# A minibinder against a bacterial peroxiredoxin

The starting design is a 94-residue minibinder with four helices, seated against a bacterial thioredoxin-dependent peroxiredoxin. Every structure and effect described here is a prediction, and none rests on a binding measurement.

Target sequence: MPIPQTGAPAPDFHLQDQDGHDVSLSRLRGRHVVLYFYPKDNTPGCTQEACDFRDEHSALTAAGAVVLGVSPDGAASHQKFAAKFSLPFPLLVDTGHQVCDAYGVWGEKSLYGRKFQGVTRATFLIDPEGRVARVWPKVKVAGHVQEVLQALRGEPEPEAAPAPARKKAAAKKSPASRR

Starting design: MKYKLSKEQKEVAEEFYNFIQKNRKELRKIFKGKGKSSEEVEKEKDRFLYKYFSKDELEDFIERFYDLLEQQLDSDDFGRGEIEQFLEDYYENQ

This is the structural model for those sequences.
């Protein structure tokens, strides 16, 4: 599946968290949702990312967001991961990787000549109407949660790519802003 | 050329480095694949790895090191050369 783009309806899901509680996107209308996909519990990057979201959880909640993590690990793995690092948000169980597929983040990886299937680290900011407000399709963990918080607060993108000039209104006869 | 690794990332790098060094001779034989099809080479890799890991342990080992490399390098595909260069650069510049 292609990665959902800004403005598109976010694919719905119905998953359980680490404690067996049902979580569905359609029941979260009226709130922003920070939906982040990570490859596997207890890897160093996934741990740092989860801890960064934990450390900013109060600020994210105050800004009107629900934080949800998703990986193909099972509920028992999520429970241990959340307990070990005191994670205050749901970790959703996608053992069949169906939600990862729907968000376009399940695919082939390669390490040392060995190919395997896994999750691309990605984050979706979903608005209160259930539409994708912003996509981070390939996340570098350092600084990421601050970018998410800035986006929730309506702050401009810090610089990601220096290509915002594509929307210059002063374009002679090719109005990039219409695109 | 120095990489800044967290304590956890250093542990993963050391674990992977030690596994490669301990098994360098056997890994070289398997990856050469002399007179063997791609399928035969993959079976040999699996037999070798499953001496040391259960399926879940292997997934964990692979994902932890892939994750380390993905955060430190600007690539999505990490072949033997990139990995060996990363480890050499890291340990030479400690």
């Amino acid at each position: 599946m292609p990665i959902p783009q800004t403005g598109a309806p976010a694919p719905d899901f119905h998953l359980q968290d680490q404690d067996g509680h049902d979580v569905s996107l359609s029941r979260l209308r009226g709130r922003h949702v920070v939906l982040y996909f990570y490859p596997k519990d207890n890897t160093p990057g996934c741990t740092q990312e989860a801890c960064d979201f934990r450390d900013e959880h109060s600020a994210l909640t105050a800004a009107g967001a629900v934080v949800l993590g998703v990986s193909p690990d099972g509920a028992a793995s999520h429970q241990k991961f959340a307990a070990k690092f005191s994670l205050p948000f749901p970790l959703l169980v996608d053992t069949g990787h169906q939600v990862c597929d729907a968000y376009g983040v399940w695919g082939e990886k390669s390490l040392y000549g060995r190919k395997f299937q896994g999750v691309t680290r990605a984050t979706f900011l979903i608005d209160p109407e259930g539409r994708v407000a912003r996509v981070w399709p390939k996340v570098k963990v350092a600084g990421h949660v601050q970018e998410v918080l800035q986006a929730l607060r309506g702050e401009p993108e810090p610089e990601a790519a220096p290509a915002p000039a594509r929307k210059k209104a002063a374009a002679k006869k090719s109005p990039a802003s219409r695109r | 050329m120095k990489y800044k690794l967290s304590k956890e990332q250093k542990e993963v790098a050391e674990e992977f480095y030690n596994f490669i060094q301990k098994n360098r001779k056997e890994l070289r034989k398997i990856f050469k694949g002399k007179g063997k099809s791609s399928e035969e080479v993959e079976k040999e890799k699996d037999r070798f790895l499953y001496k040391y890991f259960s399926k879940d342990e292997l997934e964990d080992f692979i994902e932890r090191f892939y994750d380390l490399l993905e955060q430190q390098l600007d690539s999505d595909d990490f072949g033997r050369g990139e990995i060996e260069q990363f480890l050499e650069d890291y340990y030479e510049n400690q």

The binder surrounds a target hairpin, two strands joined by a turn at Tyr112 and Gly113. Binder residues Phe16, Ile62, Phe65, Tyr66, Phe78 and Ile83 gather around target Leu111, while Ile20, Phe31, Arg80 and Ile83 of the binder lie against target Tyr112. Helices 1 and 3 also reach the target's Thr43 to Gly45 segment, and the end of helix 3, with the following loop, meets target Lys138 to Val141.

Each round mutates the working design, meaning the best design so far, and is compared with it. Mutations are always in the binder.

## Around the target hairpin

Round 1 makes Lys45Met in helix 2, where the lysine donates a hydrogen bond to the backbone of target Gly113. The mutation is predicted to stabilize the complex and enters the working design. Met45 rests against target Tyr112, while binder Glu42 and Leu58 gain contacts with target Lys115 and Arg114, respectively. A flexible nonpolar chain beside an aromatic ring may be worth more than a hydrogen bond for which water competes.

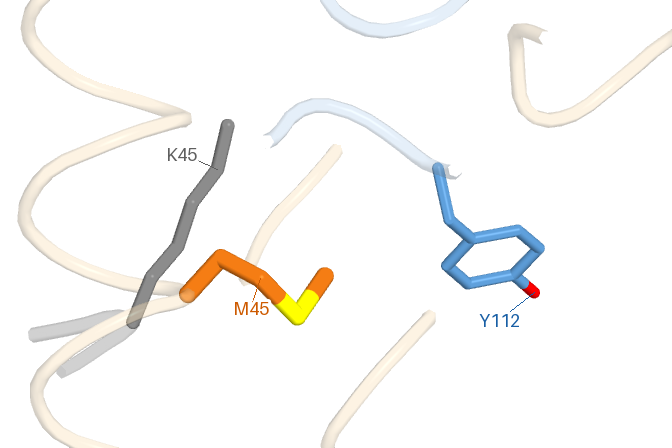
Lys45Met beside target Tyr112, with the old side chain in gray, the new one in orange and the target in blue. Here and below, any dashes link polar atoms that lie close in one sampled model; the text counts only contacts that most of the models share.

Round 2 tries Ile83Phe in helix 4, replacing a side chain that touches target Leu111 and Tyr112. The result is a far poorer predicted binder, and Ile83 stays. The phenylalanine reaches only the tyrosine, and the binder shifts on the target. Probably the broad, rigid ring cannot fit the space that isoleucine fills, although both are hydrophobic.

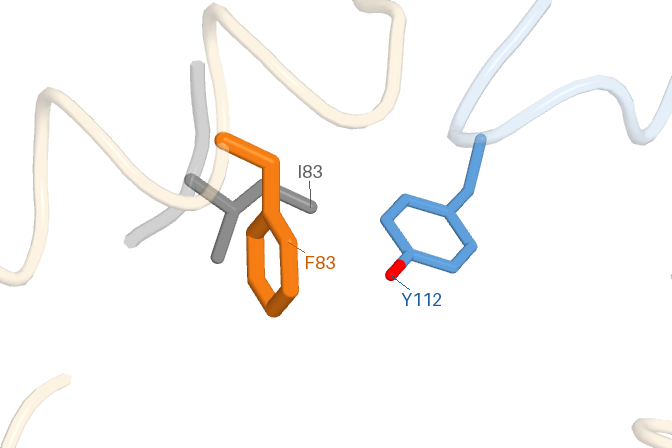
Ile83Phe with target Tyr112, the old binder overlaid on the new pose.

In round 3, Arg80Leu changes another helix 4 residue lying against target Tyr112. The variant is inferior by the score and is dropped. Leucine still touches the ring, but the binder moves and its Glu84 loses a hydrogen bond to that tyrosine. Arginine may help to position Glu84, one helical turn away, through an attraction that leucine cannot supply.

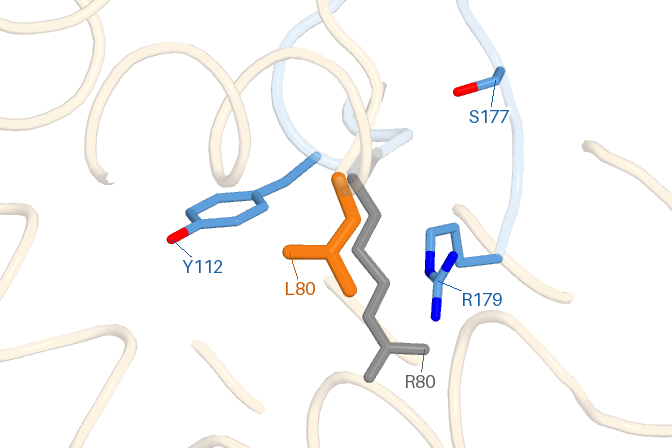
Arg80Leu with target Tyr112, Ser177 and Arg179.

Round 4 combines Glu42Ser in helix 2 with Tyr66His in helix 3. The glutamate touches target Lys115 and hydrogen-bonds to its backbone, and the tyrosine contacts target Lys109, Leu111 and Phe116. Together the mutations are predicted to be advantageous, and both are carried forward. Ser42 keeps the glutamate's contacts and adds a backbone-to-backbone hydrogen bond with target Gly113, while binder Ser38 and Glu39 now engage target Lys115. His66 lets go of target Leu111, which binder Phe16 picks up. The small serine may let helix 2 settle closer to the hairpin, though this round cannot apportion the credit.

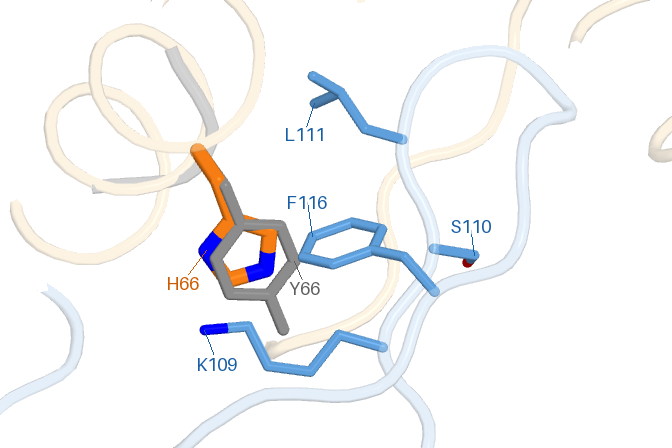
Tyr66His with target Lys109, Ser110, Leu111 and Phe116.

Round 5 returns, with Ile83Pro, to the isoleucine that touches target Leu111 and Tyr112. This is predicted to destabilize the complex severely and is not kept. Proline makes no lasting contact, the pose changes, and binder Phe16 and Ile20 come away from the hairpin. Lacking an amide hydrogen, proline probably disturbs helix 4 as well as removing packing. Taken with the phenylalanine result, this suggests that the site depends on isoleucine's shape.

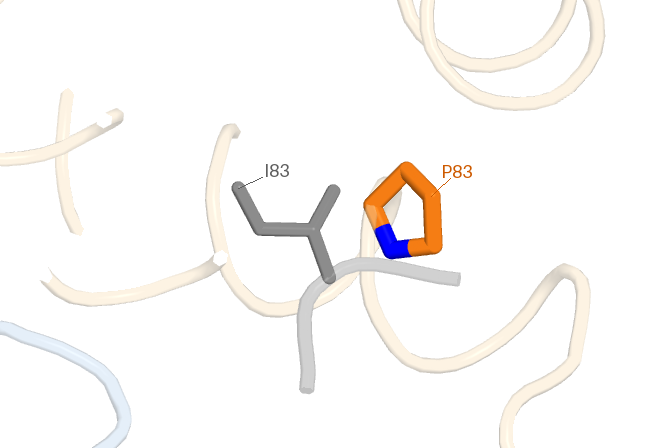
Ile83Pro, with no target residue near enough to be drawn.

Round 6 pairs the reversal Ser42Glu with Glu84Ile in helix 4. The serine bonds to the backbone of target Gly113 and Lys115, and the glutamate touches and hydrogen-bonds to target Tyr112. By the score the pair is far inferior, so the working design stands. Glu42 retains only the bond to target Lys115, Ile84 just grazes the tyrosine, and binder Ser38 loses its hydrogen bond. Weakened polar contacts on both sides of the turn are a likely cause, with neither mutation isolated.

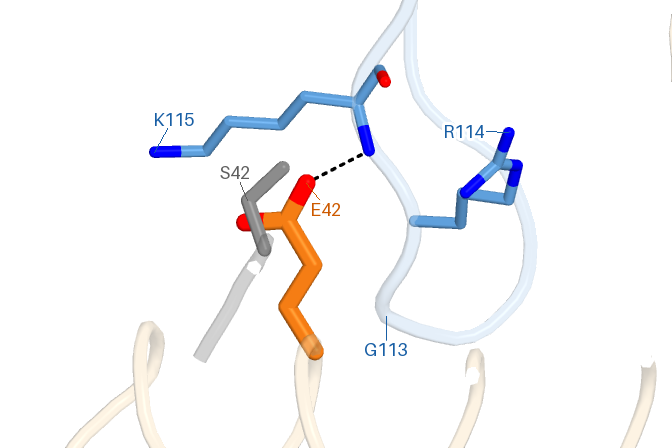
Ser42Glu with target Gly113, Arg114 and Lys115.

## The hydrophobic surface at target Leu111 and Tyr112

In round 7, Ile20Val removes one carbon from a helix 1 side chain that contacts target Tyr112. The change is predicted to be tolerated, with no clear gain, and isoleucine is retained. Valine still reaches the ring, although binder Phe16 and Phe31 lose their respective contacts with target Leu111 and Gly113. Either branched aliphatic residue seems adequate here.

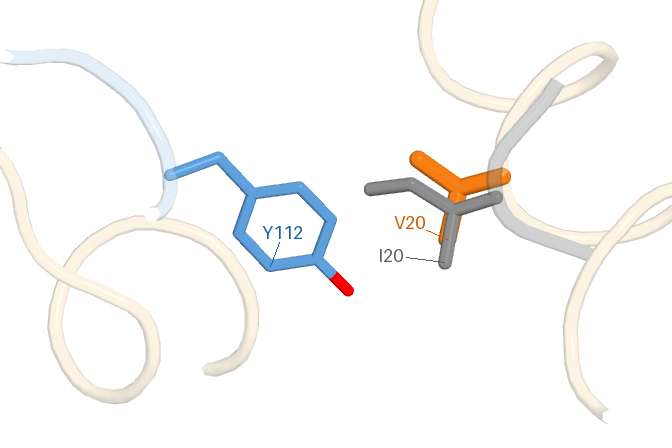
Ile20Val beside target Tyr112.

Round 8 makes Phe16Tyr, adding a hydroxyl to a helix 1 ring that leans on target Leu111. This gives a poorer predicted binder and is set aside. The tyrosine keeps that contact, but binder Ile62 parts from target Arg114. The contacts explain little, though a hydroxyl may be costly to strip of water in such nonpolar surroundings.

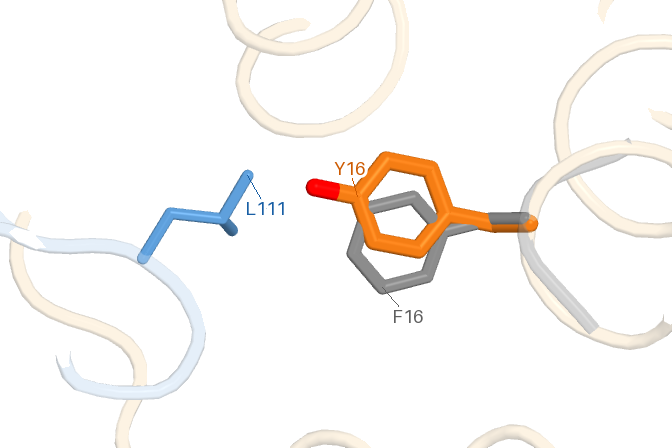
Phe16Tyr with target Leu111, the old binder overlaid on the new pose.

Round 9 brings Phe78Val to the loop before helix 4. The phenylalanine covers target Leu111, while its backbone hydrogen-bonds to the backbone of target Ser110 and Tyr112. The mutation is predicted to be damaging, and Phe78 remains. Valine preserves all these interactions, but binder Phe16 and Val41 lose their hold on the hairpin. The same partners need not mean the same fit: the smaller side chain probably buries less of the leucine.

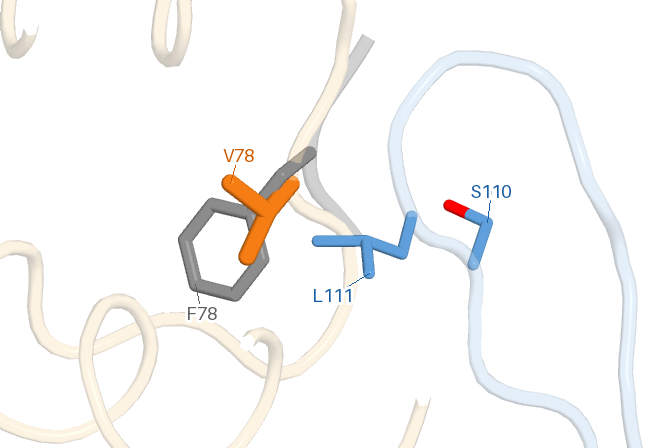
Phe78Val with target Ser110 and Leu111.

Round 10 joins Phe31Trp in helix 1 to Leu73Asp in the loop after helix 3. The phenylalanine sits against target Tyr112 and Gly113, and the leucine only brushes target Lys140. The pair is predicted to destabilize the complex greatly and is discarded. Neither new residue holds a steady contact, and the binder moves, separating its Glu8, Phe16 and Ile20 from their partners. Tryptophan may be too bulky for the turn, or aspartate may upset an already acidic loop.

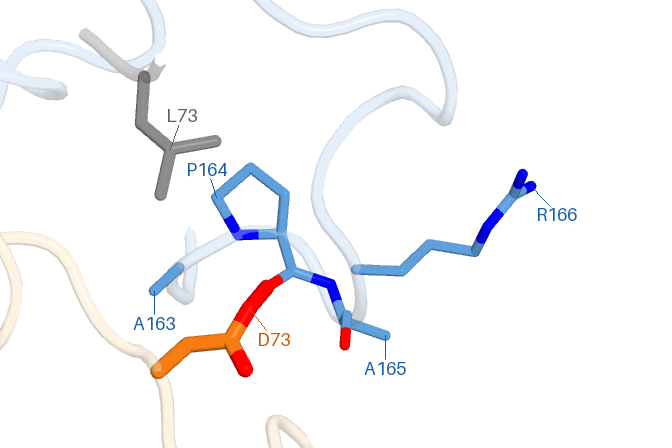
Leu73Asp with target Ala163, Pro164, Ala165 and Arg166, the old binder overlaid on the new pose.

## Helix 3 and its neighbours

In round 11, Glu63Gln neutralizes a helix 3 residue that lies along target Lys40 and forms a salt bridge with target Lys109. The variant is about level by the score, and the working design is unchanged. Glutamine keeps the packing but loses the bridge, and binder Glu59 loses its own bridge to target Lys40. Binder Asp76 now pairs with target Lys109, which may compensate.

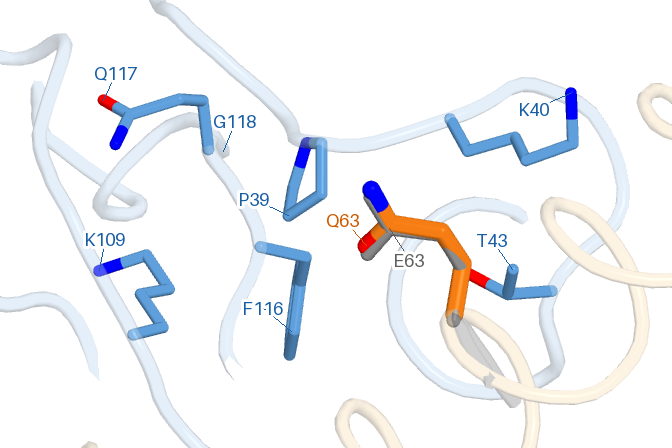
Glu63Gln among target residues including Lys40, Thr43, Lys109 and Phe116.

Round 12 makes Glu39Gln in helix 2 and Gln71Val in helix 3. The glutamate forms a salt bridge with target Lys115. The glutamine hydrogen-bonds to the backbone of target Val139 and Val141 and lies against target Lys140 and Val141. A much poorer predicted binder results, and neither mutation is kept. Gln39 has no stable partner, Val71 only skims target Gly45, and the binder is displaced. Glutamine lacks the charge for a salt bridge and valine's side chain cannot hydrogen-bond, so either loss could be responsible.

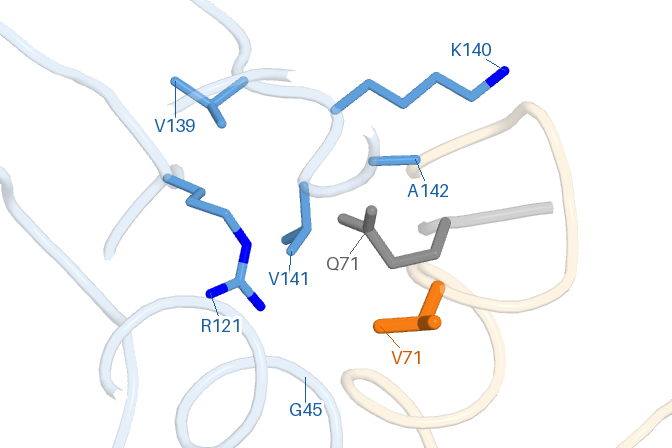
Gln71Val with target Gly45, Arg121 and Val139 to Ala142.

Round 13 combines Glu63Leu with Leu87Phe. The glutamate contacts target Lys40 and Lys109, whereas the leucine, in helix 4, has no regular target contact. The new design is superior by the score and becomes the working design. Leu63 lies against target Lys40 and Phe116, and binder Asp76 again takes over the salt bridge to target Lys109. The gain comes even though binder Glu84 releases target Tyr112. Leucine plausibly suits the aromatic ring and the lysine's hydrocarbon stem, but Phe87, still away from the target, could contribute through the binder's own packing.

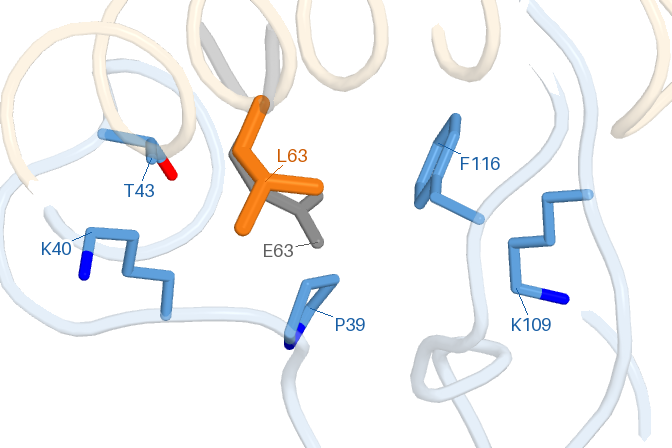
Glu63Leu with target Pro39, Lys40, Thr43, Lys109 and Phe116.

Round 14, His66Tyr, restores the starting residue where histidine now touches only target Phe116. The reversal is predicted to be tolerated without benefit, so His66 stays. Tyrosine regains target Lys109 and Leu111, but binder Asp76 loses its links to target Lys109 and Thr120, perhaps an even trade. This hints that Ser42 matters more in round 4, although the surrounding sequence now differs.

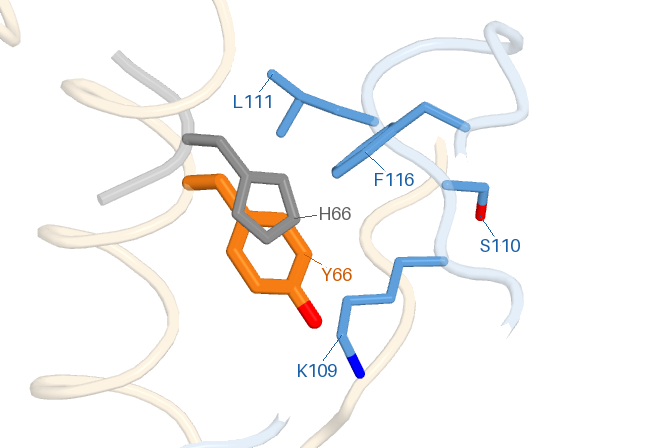
His66Tyr with target Lys109, Ser110, Leu111 and Phe116.

In round 15, Arg64Ile replaces a helix 3 residue in only glancing contact with target Thr43. The mutation is predicted to destabilize the complex and is left behind. Isoleucine settles against target Thr43 and Pro44, but binder Asp67 stops packing against that threonine and binder Glu59 loses its salt bridge to target Lys40. The new nonpolar contact seems to cost its neighbours more than it contributes.

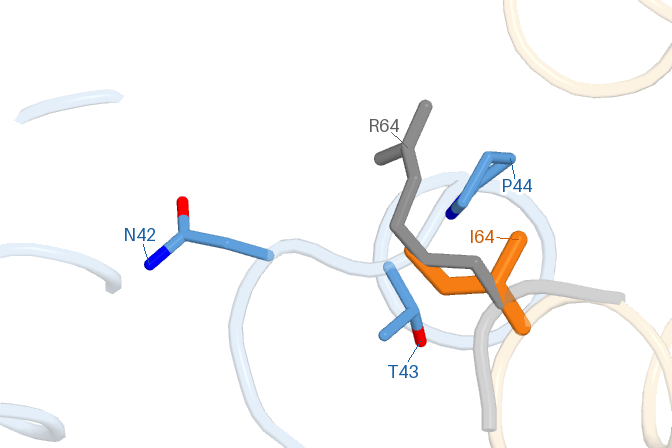
Arg64Ile with target Asn42, Thr43 and Pro44.

Round 16 introduces Asp67Trp in helix 3 and Gly79Leu in the following loop. The aspartate hydrogen-bonds to target Thr43 and the backbone of target Gly45, and forms a salt bridge with target Arg121. The glycine scarcely meets target Tyr112. The pair is predicted to be severely damaging and is rejected. The binder can no longer be placed reliably, so new contacts cannot be described. Tryptophan probably dismantles the polar network, and leucine may also restrict a loop that needs glycine's freedom.

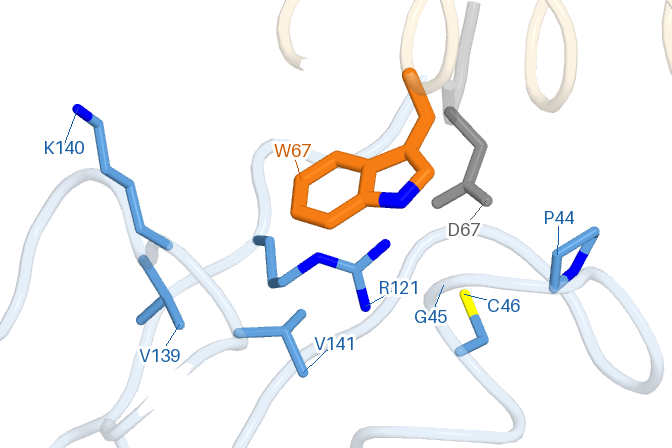
Asp67Trp with target Pro44 to Cys46, Arg121 and Val139 to Val141.

## Helix 2 along the hairpin edge

Round 17 makes Leu49Trp, at a position that lightly touches target Arg114. The variant is inferior by the score, and leucine is retained. Tryptophan reaches target Tyr112 and Arg114, but binder Ser38 and Glu39 lose their polar bonds to target Lys115. The large ring may nudge helix 2 out of alignment with that lysine.

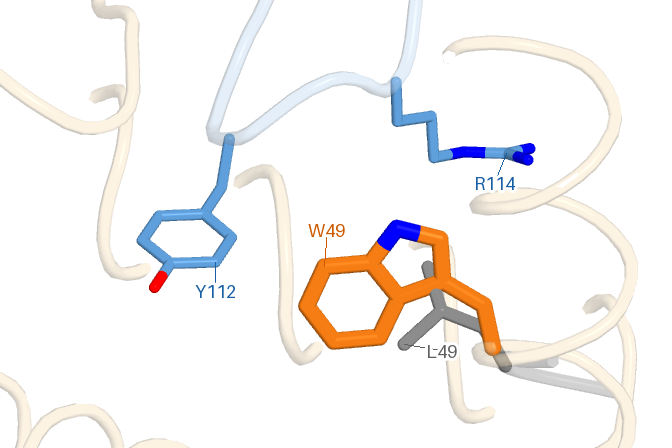
Leu49Trp with target Tyr112 and Arg114.

Round 18 couples Ser38Asp with Val41Ser. The serine hydrogen-bonds to target Lys115, and the valine rests on target Gly113. This is a far poorer predicted binder and is not adopted. Both new residues make only marginal contact, binder Glu39 loses its salt bridge, and binder Ser42 loses its backbone bond to target Gly113. Close fit appears to count for more here than an extra negative charge near lysine, though the two mutations cannot be separated.

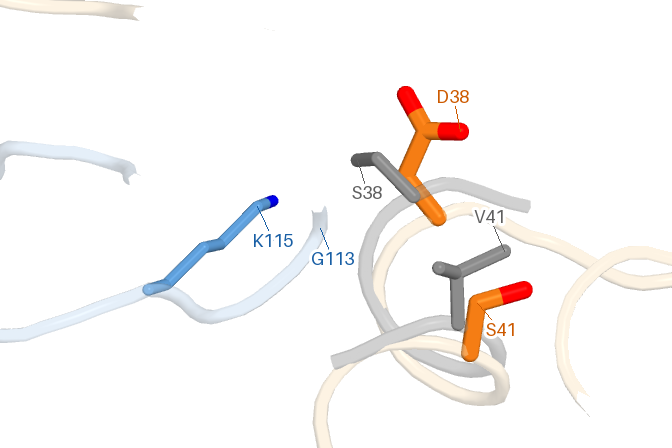
Ser38Asp and Val41Ser with target Gly113 and Lys115.

## The interface as a whole

The best design overall comes from round 13 and carries Glu42Ser, Lys45Met, Glu63Leu, Tyr66His and Leu87Phe. It is a far better predicted binder than the start, and its interface is modelled with confidence.

Final design: MKYKLSKEQKEVAEEFYNFIQKNRKELRKIFKGKGKSSEEVSKEMDRFLYKYFSKDELEDFILRFHDLLEQQLDSDDFGRGEIEQFFEDYYENQ

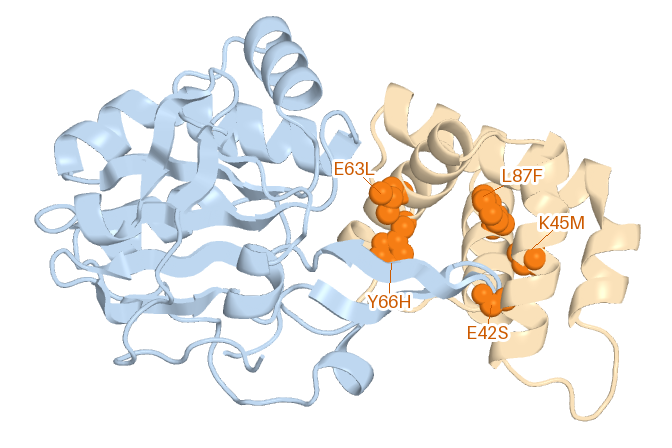
The final complex, with the target in pale blue, the binder in pale orange and side chains that differ from the start as orange spheres.

Around target Leu111 and Tyr112, the predictions favor a closely fitted hydrophobic cluster: phenylalanine at binder positions 16 and 78, isoleucine at 83, and isoleucine or valine at 20, with arginine preferred to leucine at 80. Along the hairpin edge they favor methionine over lysine at binder position 45, which ends up against target Arg114. Paired mutations support, less directly, a small serine at binder position 42, together with Ser38, Glu39 and Val41, facing target Gly113 and Lys115.

On binder helix 3, the favored design has leucine at 63 and arginine at 64, while 66 accepts histidine or tyrosine. Binder Asp67 and Gln71 appear to be polar anchors to the target backbone, though each is tested only in a pair.

The predictions argue against proline or phenylalanine at binder position 83, a hydroxyl on the ring at 16, a smaller side chain at 78 and tryptophan at 49. More generally, they disfavor added packing that displaces the hydrogen bonds and salt bridges to target Lys115 and Lys40.